The target was protein Tpau_2998 from Tsukamurella.

Target sequence: MQPVESSAIEAAGYDPAEQILALRFTGGATYLYYEVPPEVFDDLLAAESTGRFVNGIVKPRFRAVAL

Starting nanobody, numbered sequentially along the chain: EVQLVESGGGLVQPGGSLRLSCAASGRTFGIVVMAWFRQAPGQEREFVAGILVNVGRELYADSVRGRFTNSRDNSKNTLYLQMNSLRAEDTAVYYCAALFLRRDSSTGEIFIVFYWGQGTLVTVSS

In silico complex, binder last:
């Protein structure tokens, strides 16, 4: 069994009006990230590695709620 | 296709209580989270409380923990927020939200969709 802390992202959603990014990880964990500019979501979708982008750019920069 | 309708907002004194309701109707299959957010003037909309639908796990922002209680009536698709010990800083428009998993039929990709209600105003003032 592989560690889940570097798990693939199963689904993403973005509300541009509220600037909330939702990420659902393999295993069912879902996080909301606040004040995420649309450019960051565009970059996430274009990233060569979604997991590395999230760990390197999203998690350090944006306030989050674990659901 | 999904409609969320909030009710129960109003004017209340500090220390008072209010109970908010959110009725979900339409195609409600696939909801993974039901939640309350709030937005004060000039501020971002912020998470208040939520329920993971599949397991019933309750989640709360630190600022409301111990004062607000989520609950859900599965038979009526209704989310409730009991707000006790209200403070002036709780003044905001409160929004019900539902987060869905949707599959794109053409690509098979799974994505998250947000649905929001219209909001209900809570004013905590002397």
């Amino acid at each position: 069994m592989q560690p889940v802390e570097s798990s693939a992202i199963e689904a993403a959603g973005y509300d541009p009006a509220e600037q909330i990014l939702a990420l659902r990880f393999t295993g069912g964990a879902t996080y909301l990230y606040y004040e995420v500019p649309p450019e960051v979501f565009d970059d996430l979708l274009a990233a060569e590695s979604t997991g590395r982008f999230v760990n390197g750019i999203v998690k350090p920069r944006f306030r989050a709620v674990a659901l | 296709e999904v409609q969320l309708v909030e009710s129960g907002g109003g004017l209340v004194q500090p220390g008072g209580s209010l109970r908010l309701s959110c009725a979900a109707s339409g195609r409600t299959f696939g909801i993974v989270v039901m939640a309350w957010f709030r937005q004060a003037p000039g501020q971002e909309r912020e998470f208040v409380a939520g329920i993971l639908v599949n397991v019933g796990r309750e989640l709360y922002a630190d600022s409301v923990r111990g004062r607000f209680t989520n609950s859900r009536d599965n038979s009526k698709n209704t989310l409730y927020l009991q707000m006790n010990s209200l403070r002036a800083e709780d003044t905001a428009v409160y929004y019900c939200a539902a987060l869905f998993l949707r599959r794109d039929s053409s690509t098979g990709e799974i994505f998250i969709v947000f649905y929001w209600g219209q909001g209900t105003l809570v004013t905590v003032s002397s």

Every structure and change in binding described here was predicted by computation, and none was measured.

## Design 1: position 52

In the binder's CDR2, p.Leu52Phe was predicted to diminish binding severely. Leu52 had rested against the target's last residue, Leu67. With phenylalanine the nanobody could not be placed reliably, so crowding by the ring was only a guess.

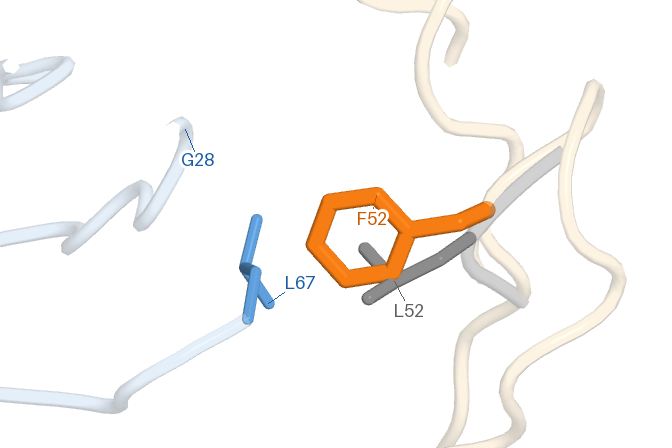
p.Leu52Phe near target Gly28 and Leu67, with the old side chain in gray, the new one in orange and target residues in blue. Throughout, dashed lines are the polar contacts of just the one model drawn; the text goes by what most predictions agree on, which may be fewer bonds.

## Design 2: position 112

The CDR3 substitution p.Ile112Phe was predicted to diminish binding. Ile112 lay over target Ala11, Ala12 and Ala22, with a main-chain hydrogen bond to Ala12. Phenylalanine kept all this and also reached target Leu23, Arg24 and Thr30. The wider reach did not pay, perhaps because isoleucine fitted the alanine patch more comfortably.

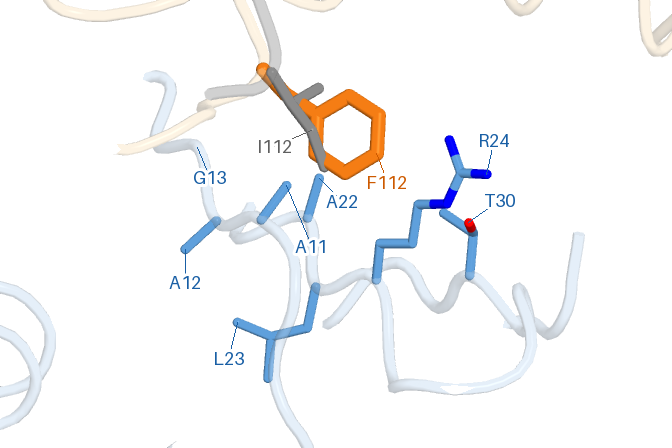
p.Ile112Phe among target Ala11, Ala12, Ala22, Leu23, Arg24 and Thr30.

## Design 3: position 109

With p.Glu109Arg in CDR3 came a large predicted boost in binding, making this the best design so far. Glutamate had made no lasting contact, whereas arginine lay against target Leu45 and hydrogen-bonded to its backbone. Binder Ile110 also gained a main-chain bond to target Ala12, and binder Phe111 and Val32 met target Phe41 and Arg24, respectively. A long hydrogen-bond donor may have helped seat the whole loop.

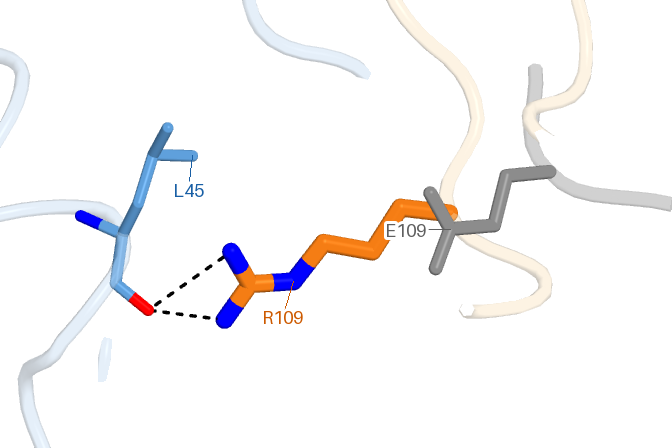
p.Glu109Arg beside target Leu45.

## Design 4: position 54

Added to the Arg109 design, p.Asn54Glu in CDR2 left predicted binding essentially unchanged and was not kept. Asparagine had lacked a steady partner. Glutamate formed a salt bridge with target Arg24, but binder Val32 lost its contact with that arginine, and the effects may have cancelled.

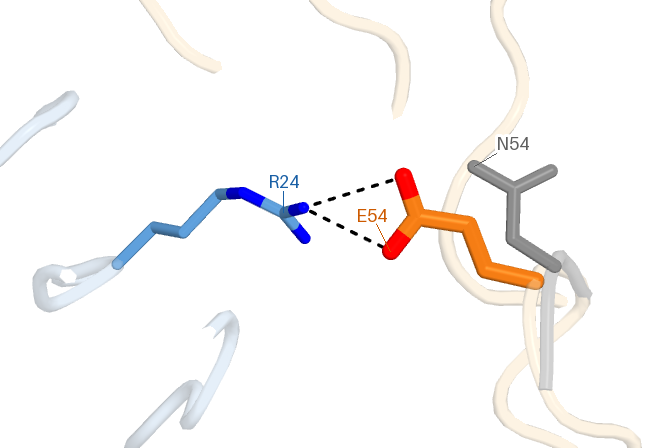
p.Asn54Glu beside target Arg24.

## Design 5: position 110

The substitution p.Ile110Glu in CDR3 diminished predicted binding. Isoleucine had covered target Ala11 and bonded to the Ala12 backbone. Glutamate gave up both and brought a negative charge near target Glu10, a likely source of repulsion. Binder Arg109 also let go of target Leu45, and binder Val32 of target Arg24.

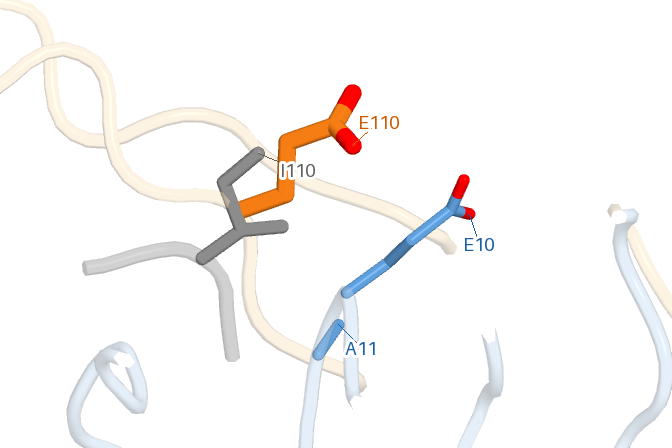
p.Ile110Glu near target Glu10 and Ala11.

## Design 6: positions 52, 59, 101 and 114

Together, p.Leu52Phe, p.Leu59Ile, p.Leu101Lys and p.Phe114Ile were predicted to diminish binding sharply. Binder Leu52 and Leu59 had touched target Leu67, Leu101 had leaned on target Arg24, and Phe114 had spanned target Tyr14, Asp15, Ile20, Ala22 and Leu32. No trustworthy complex emerged for comparison. Phe52 had already been damaging alone, but the blame here could not be apportioned.

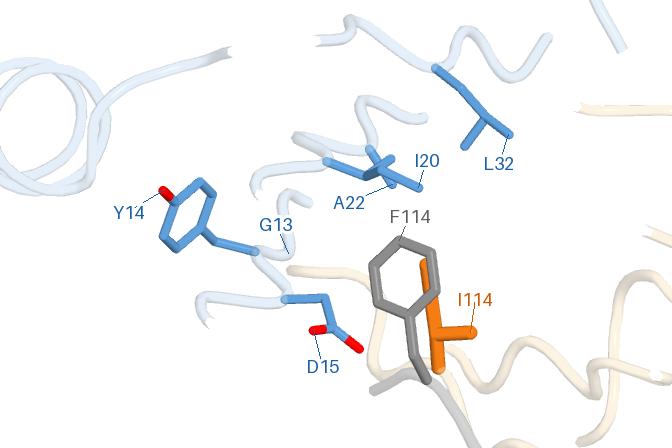
p.Phe114Ile, with the variant laid onto the earlier pose, among target Tyr14, Asp15, Ile20, Ala22 and Leu32.

## Design 7: position 59

In CDR2, p.Leu59Val was predicted to boost binding, and it joined Arg109 in the best design so far. Both leucine and the shorter valine made hydrophobic contact with target Leu67, so the contacts did not explain the gain.

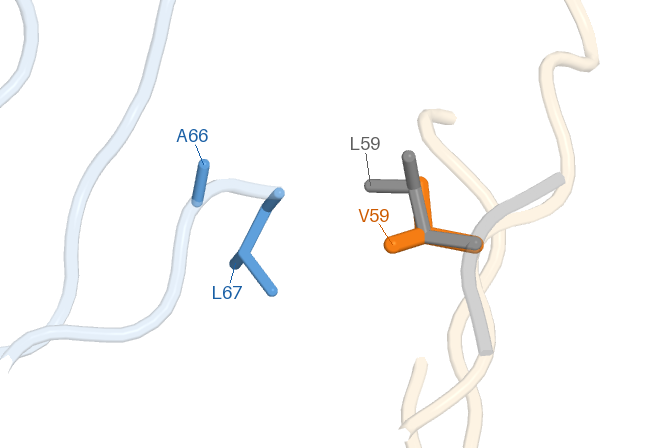
p.Leu59Val beside target Ala66 and Leu67.

## Design 8: position 101

Predicted binding held about level with p.Leu101Ser in CDR3, which was not retained. Leucine had lain along target Arg24, which the small serine only grazed, and binder Ile112 lost touch with target Leu23. These contacts apparently contributed little.

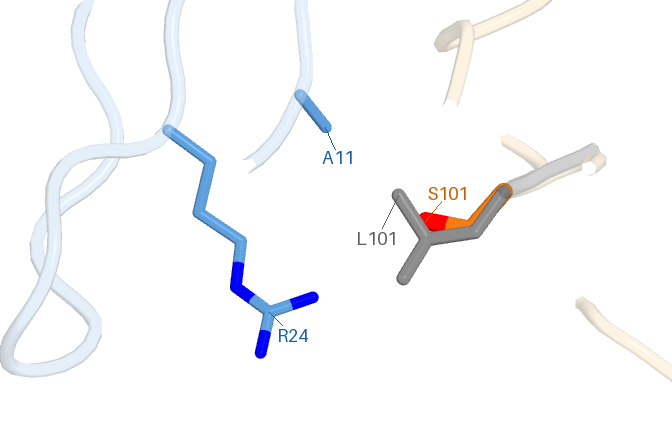
p.Leu101Ser near target Ala11 and Arg24.

## Design 9: position 114

On its own, p.Phe114Leu in CDR3 was predicted to diminish binding greatly. The ring had covered target Tyr14, Asp15, Ile20, Ala22 and Leu32, while leucine merely brushed Asp15 and Ile20. Further along the loop, binder Arg109 and Phe111 came off target Leu45, and Phe111 off target Phe41. A broad, flat ring seemed to anchor CDR3 across these strands.

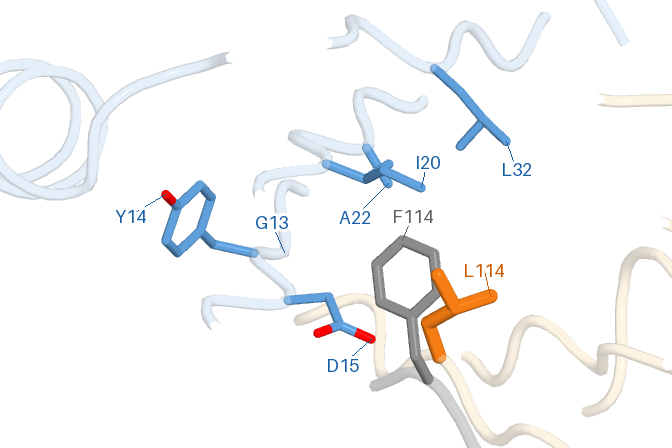
p.Phe114Leu among target Tyr14, Asp15, Ile20, Ala22 and Leu32.

## Design 10: positions 59, 101, 111 and 112

Combining p.Val59Phe, p.Leu101Phe, p.Phe111Ile and p.Ile112Phe severely diminished predicted binding. The replaced residues had engaged, in order, target Leu67, Arg24, the Phe41 and Leu45 pair, and the alanine patch with Leu23. The new complex was too uncertain to interpret. Added bulk was a possible cause, though only Phe112 had been tested separately.

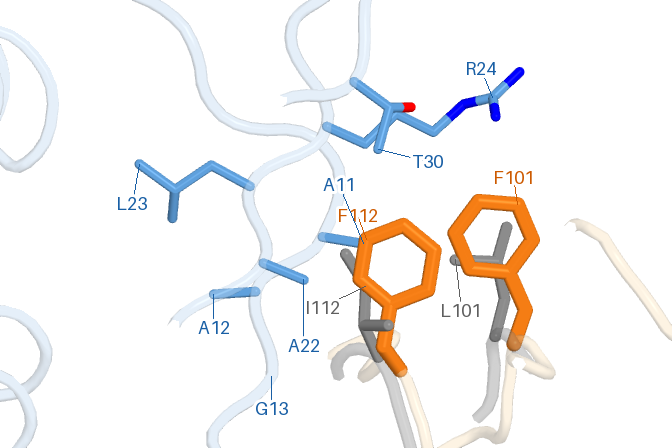
p.Ile112Phe and p.Leu101Phe near target Ala11, Ala12, Ala22, Arg24 and Thr30.

## Design 11: position 110

Now in the presence of Val59, p.Ile110Glu was again predicted to diminish binding. As before, it exchanged packing against target Ala11 and the bond to Ala12 for a place near the like-charged Glu10. Binder Arg109 lost target Leu45 and binder Phe111 lost target Phe41, suggesting that the disturbance spread along the loop.

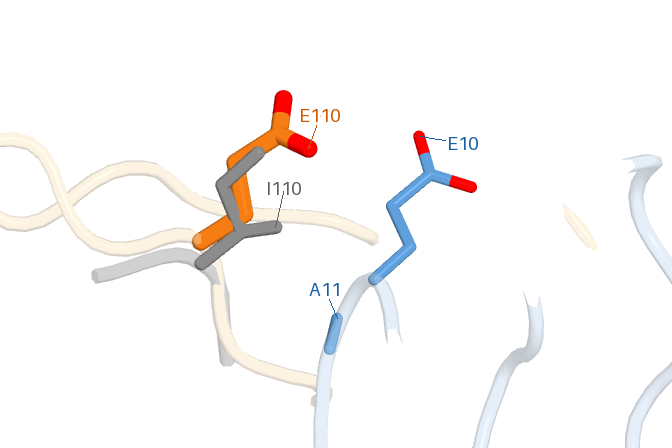
p.Ile110Glu beside target Glu10 and Ala11.

## Design 12: positions 52, 54, 59 and 110

Together, p.Leu52Asn, p.Asn54Glu, p.Val59Leu and p.Ile110Glu were predicted to boost binding, and all were carried forward in the best design so far. Asn52 kept leucine's contact with target Leu67 and added hydrogen bonds to the backbones of target Gly28 and Leu67. Glu54 turned a glancing contact with target Arg24 into a salt bridge, and Leu59 reached target Val65 as well as Leu67. Glu110 lost the bond to target Ala12 and only skimmed that region.

Elsewhere, binder Val33 gained target Thr30, and binder Phe37 moved from target Leu32 to Ile20 and Tyr34. Hydrogen bonds from binder Phe47 to target Tyr34 and from binder Arg109 to target Leu45 disappeared.

Separately, Glu54 had been neutral, Glu110 unfavorable and Leu59 poorer than valine. The new bonds from Asn52 were therefore a tempting explanation, but no design isolated them, and the gain belonged to the combination.

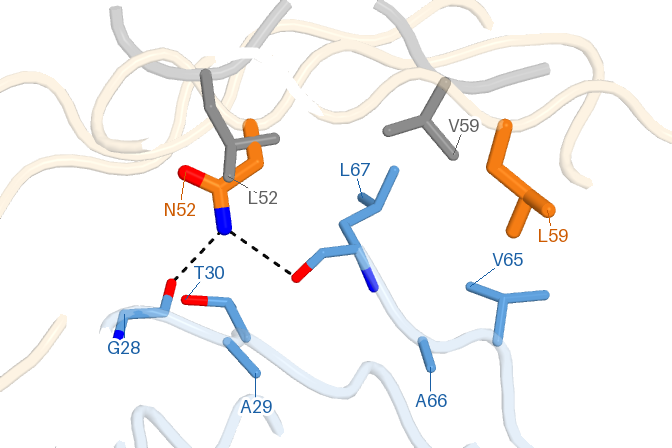
p.Leu52Asn and p.Val59Leu near target Gly28, Thr30, Val65 and Leu67.

## Design 13: position 112

With p.Ile112Asp, binding was predicted to diminish steeply. Aspartate kept the main-chain bond to target Ala12 but left the alanine patch for a salt bridge with target Arg24. Among other shifts, binder Arg57 lost its hydrogen bond to target Leu67, while binder Phe47 regained its bond to target Tyr34. The ion pair probably could not repay the loss of hydrophobic packing.

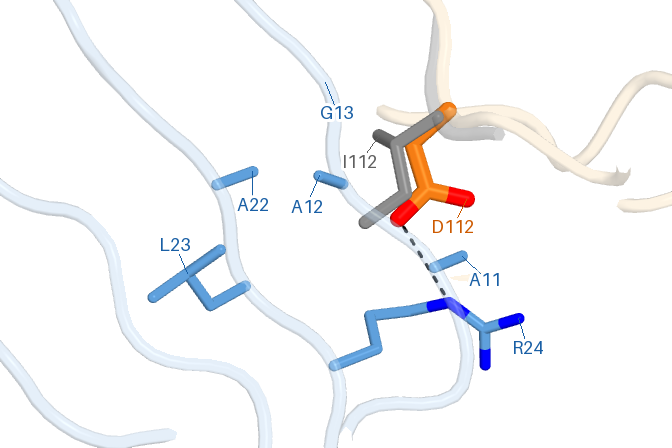
p.Ile112Asp among target Ala11, Ala12, Ala22 and Arg24.

## Design 14: positions 52, 57, 59 and 114

The set p.Asn52Leu, p.Arg57Phe, p.Leu59Phe and p.Phe114Gln greatly diminished predicted binding, and the nanobody docked differently. Binder residues 52 and 57 abandoned target Leu67, with Leu52 landing on target Gly13, Tyr14 and Ala22, and Phe57 on target Ala11 to Gly13. Phe59 kept target Leu67 but traded Val65 for Thr30. Gln114, displaced from the ring's patch, scarcely reached target Leu67. Removing the aromatic anchor while making CDR2 greasier may have let CDR2 take over CDR3's site.

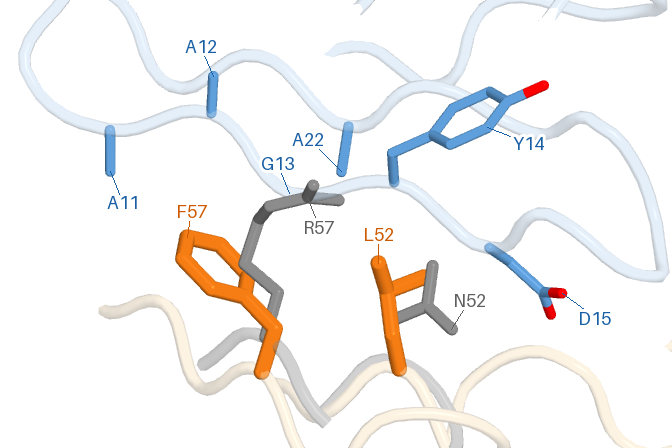
p.Asn52Leu and p.Arg57Phe, with the old binder laid onto the new pose, near target Ala11 to Asp15 and Ala22.

## Design 15: positions 50, 51, 52 and 101

A design carrying p.Gly50Tyr, p.Ile51Tyr, p.Asn52Arg and p.Leu101Lys was predicted to diminish binding drastically. Gly50 and Ile51 had hardly met target Leu67; Tyr50 now pressed against it, while Tyr51 found no stable partner. Arg52 kept the hydrogen bond to target Leu67 but not the one to Gly28. Lys101 paired with target Glu10, yet put a positive charge beside target Arg24, where leucine had rested. Binder Glu110 also approached target Glu10. Repulsion and lost hydrogen bonds may have outweighed the gains, which included a salt bridge from binder Glu44 to target Arg63.

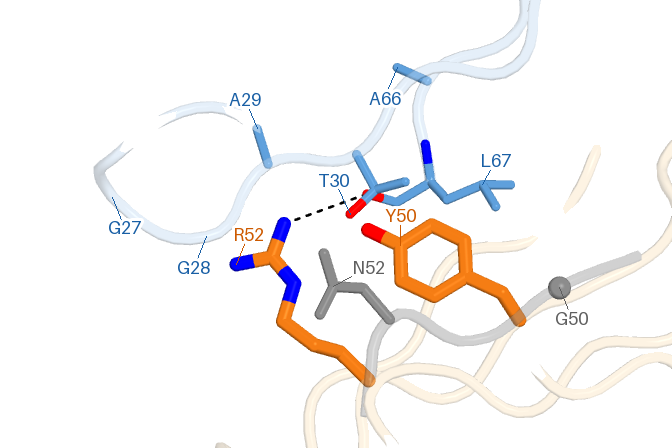
p.Asn52Arg and p.Gly50Tyr near target Gly28, Thr30 and Leu67.

## Design 16: position 111

In CDR3, p.Phe111Tyr made no appreciable difference to predicted binding and was not adopted. By now Phe111 only brushed target Ala11 and Ala12, and tyrosine did the same, so its hydroxyl seemed to have little to do. Binder Glu44 no longer sat close to the charge of target Glu35, without evident benefit.

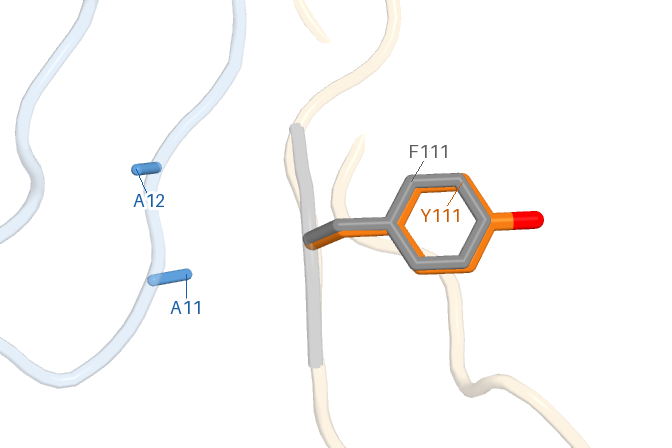
p.Phe111Tyr beside target Ala11 and Ala12.

## The overall best design

Design 12 was the best overall, with a confidently modelled interface and a large predicted boost in binding over the start. Its net substitutions were p.Leu52Asn, p.Asn54Glu, p.Glu109Arg and p.Ile110Glu, position 59 having returned to leucine.

Final sequence: EVQLVESGGGLVQPGGSLRLSCAASGRTFGIVVMAWFRQAPGQEREFVAGINVEVGRELYADSVRGRFTNSRDNSKNTLYLQMNSLRAEDTAVYYCAALFLRRDSSTGREFIVFYWGQGTLVTVSS

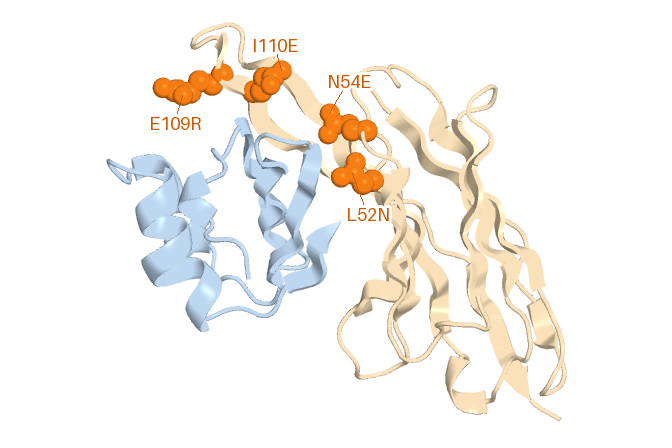
The whole final complex, with the target in pale blue, the binder in pale orange and side chains that differ from the start as orange spheres.

## What the target wanted

The predictions favored a hydrophobic CDR3 core on the target's strands: phenylalanine at binder position 114 over target Tyr14, Ile20 and Ala22, and isoleucine at 112 on the alanine patch, its backbone bonded to target Ala12. Binder framework residues Phe37, Arg45, Phe47 and Trp116 also lined the interface but were never varied.

Around target Leu67, they favored an aliphatic side chain at binder position 59 and, within one combination, a small hydrogen-bonding asparagine at 52 alongside Glu54. Arginine was strongly preferred to glutamate at 109, although its hold on target Leu45 did not survive into the final model. Binder positions 101 and 111 tolerated serine and tyrosine, respectively.

The predictions argued against phenylalanine at binder position 52 or 112, aspartate at 112, removal of the ring at 114, and glutamate at 110 as a lone substitution beside target Glu10. A new salt bridge to target Arg24 was never enough by itself to boost predicted binding.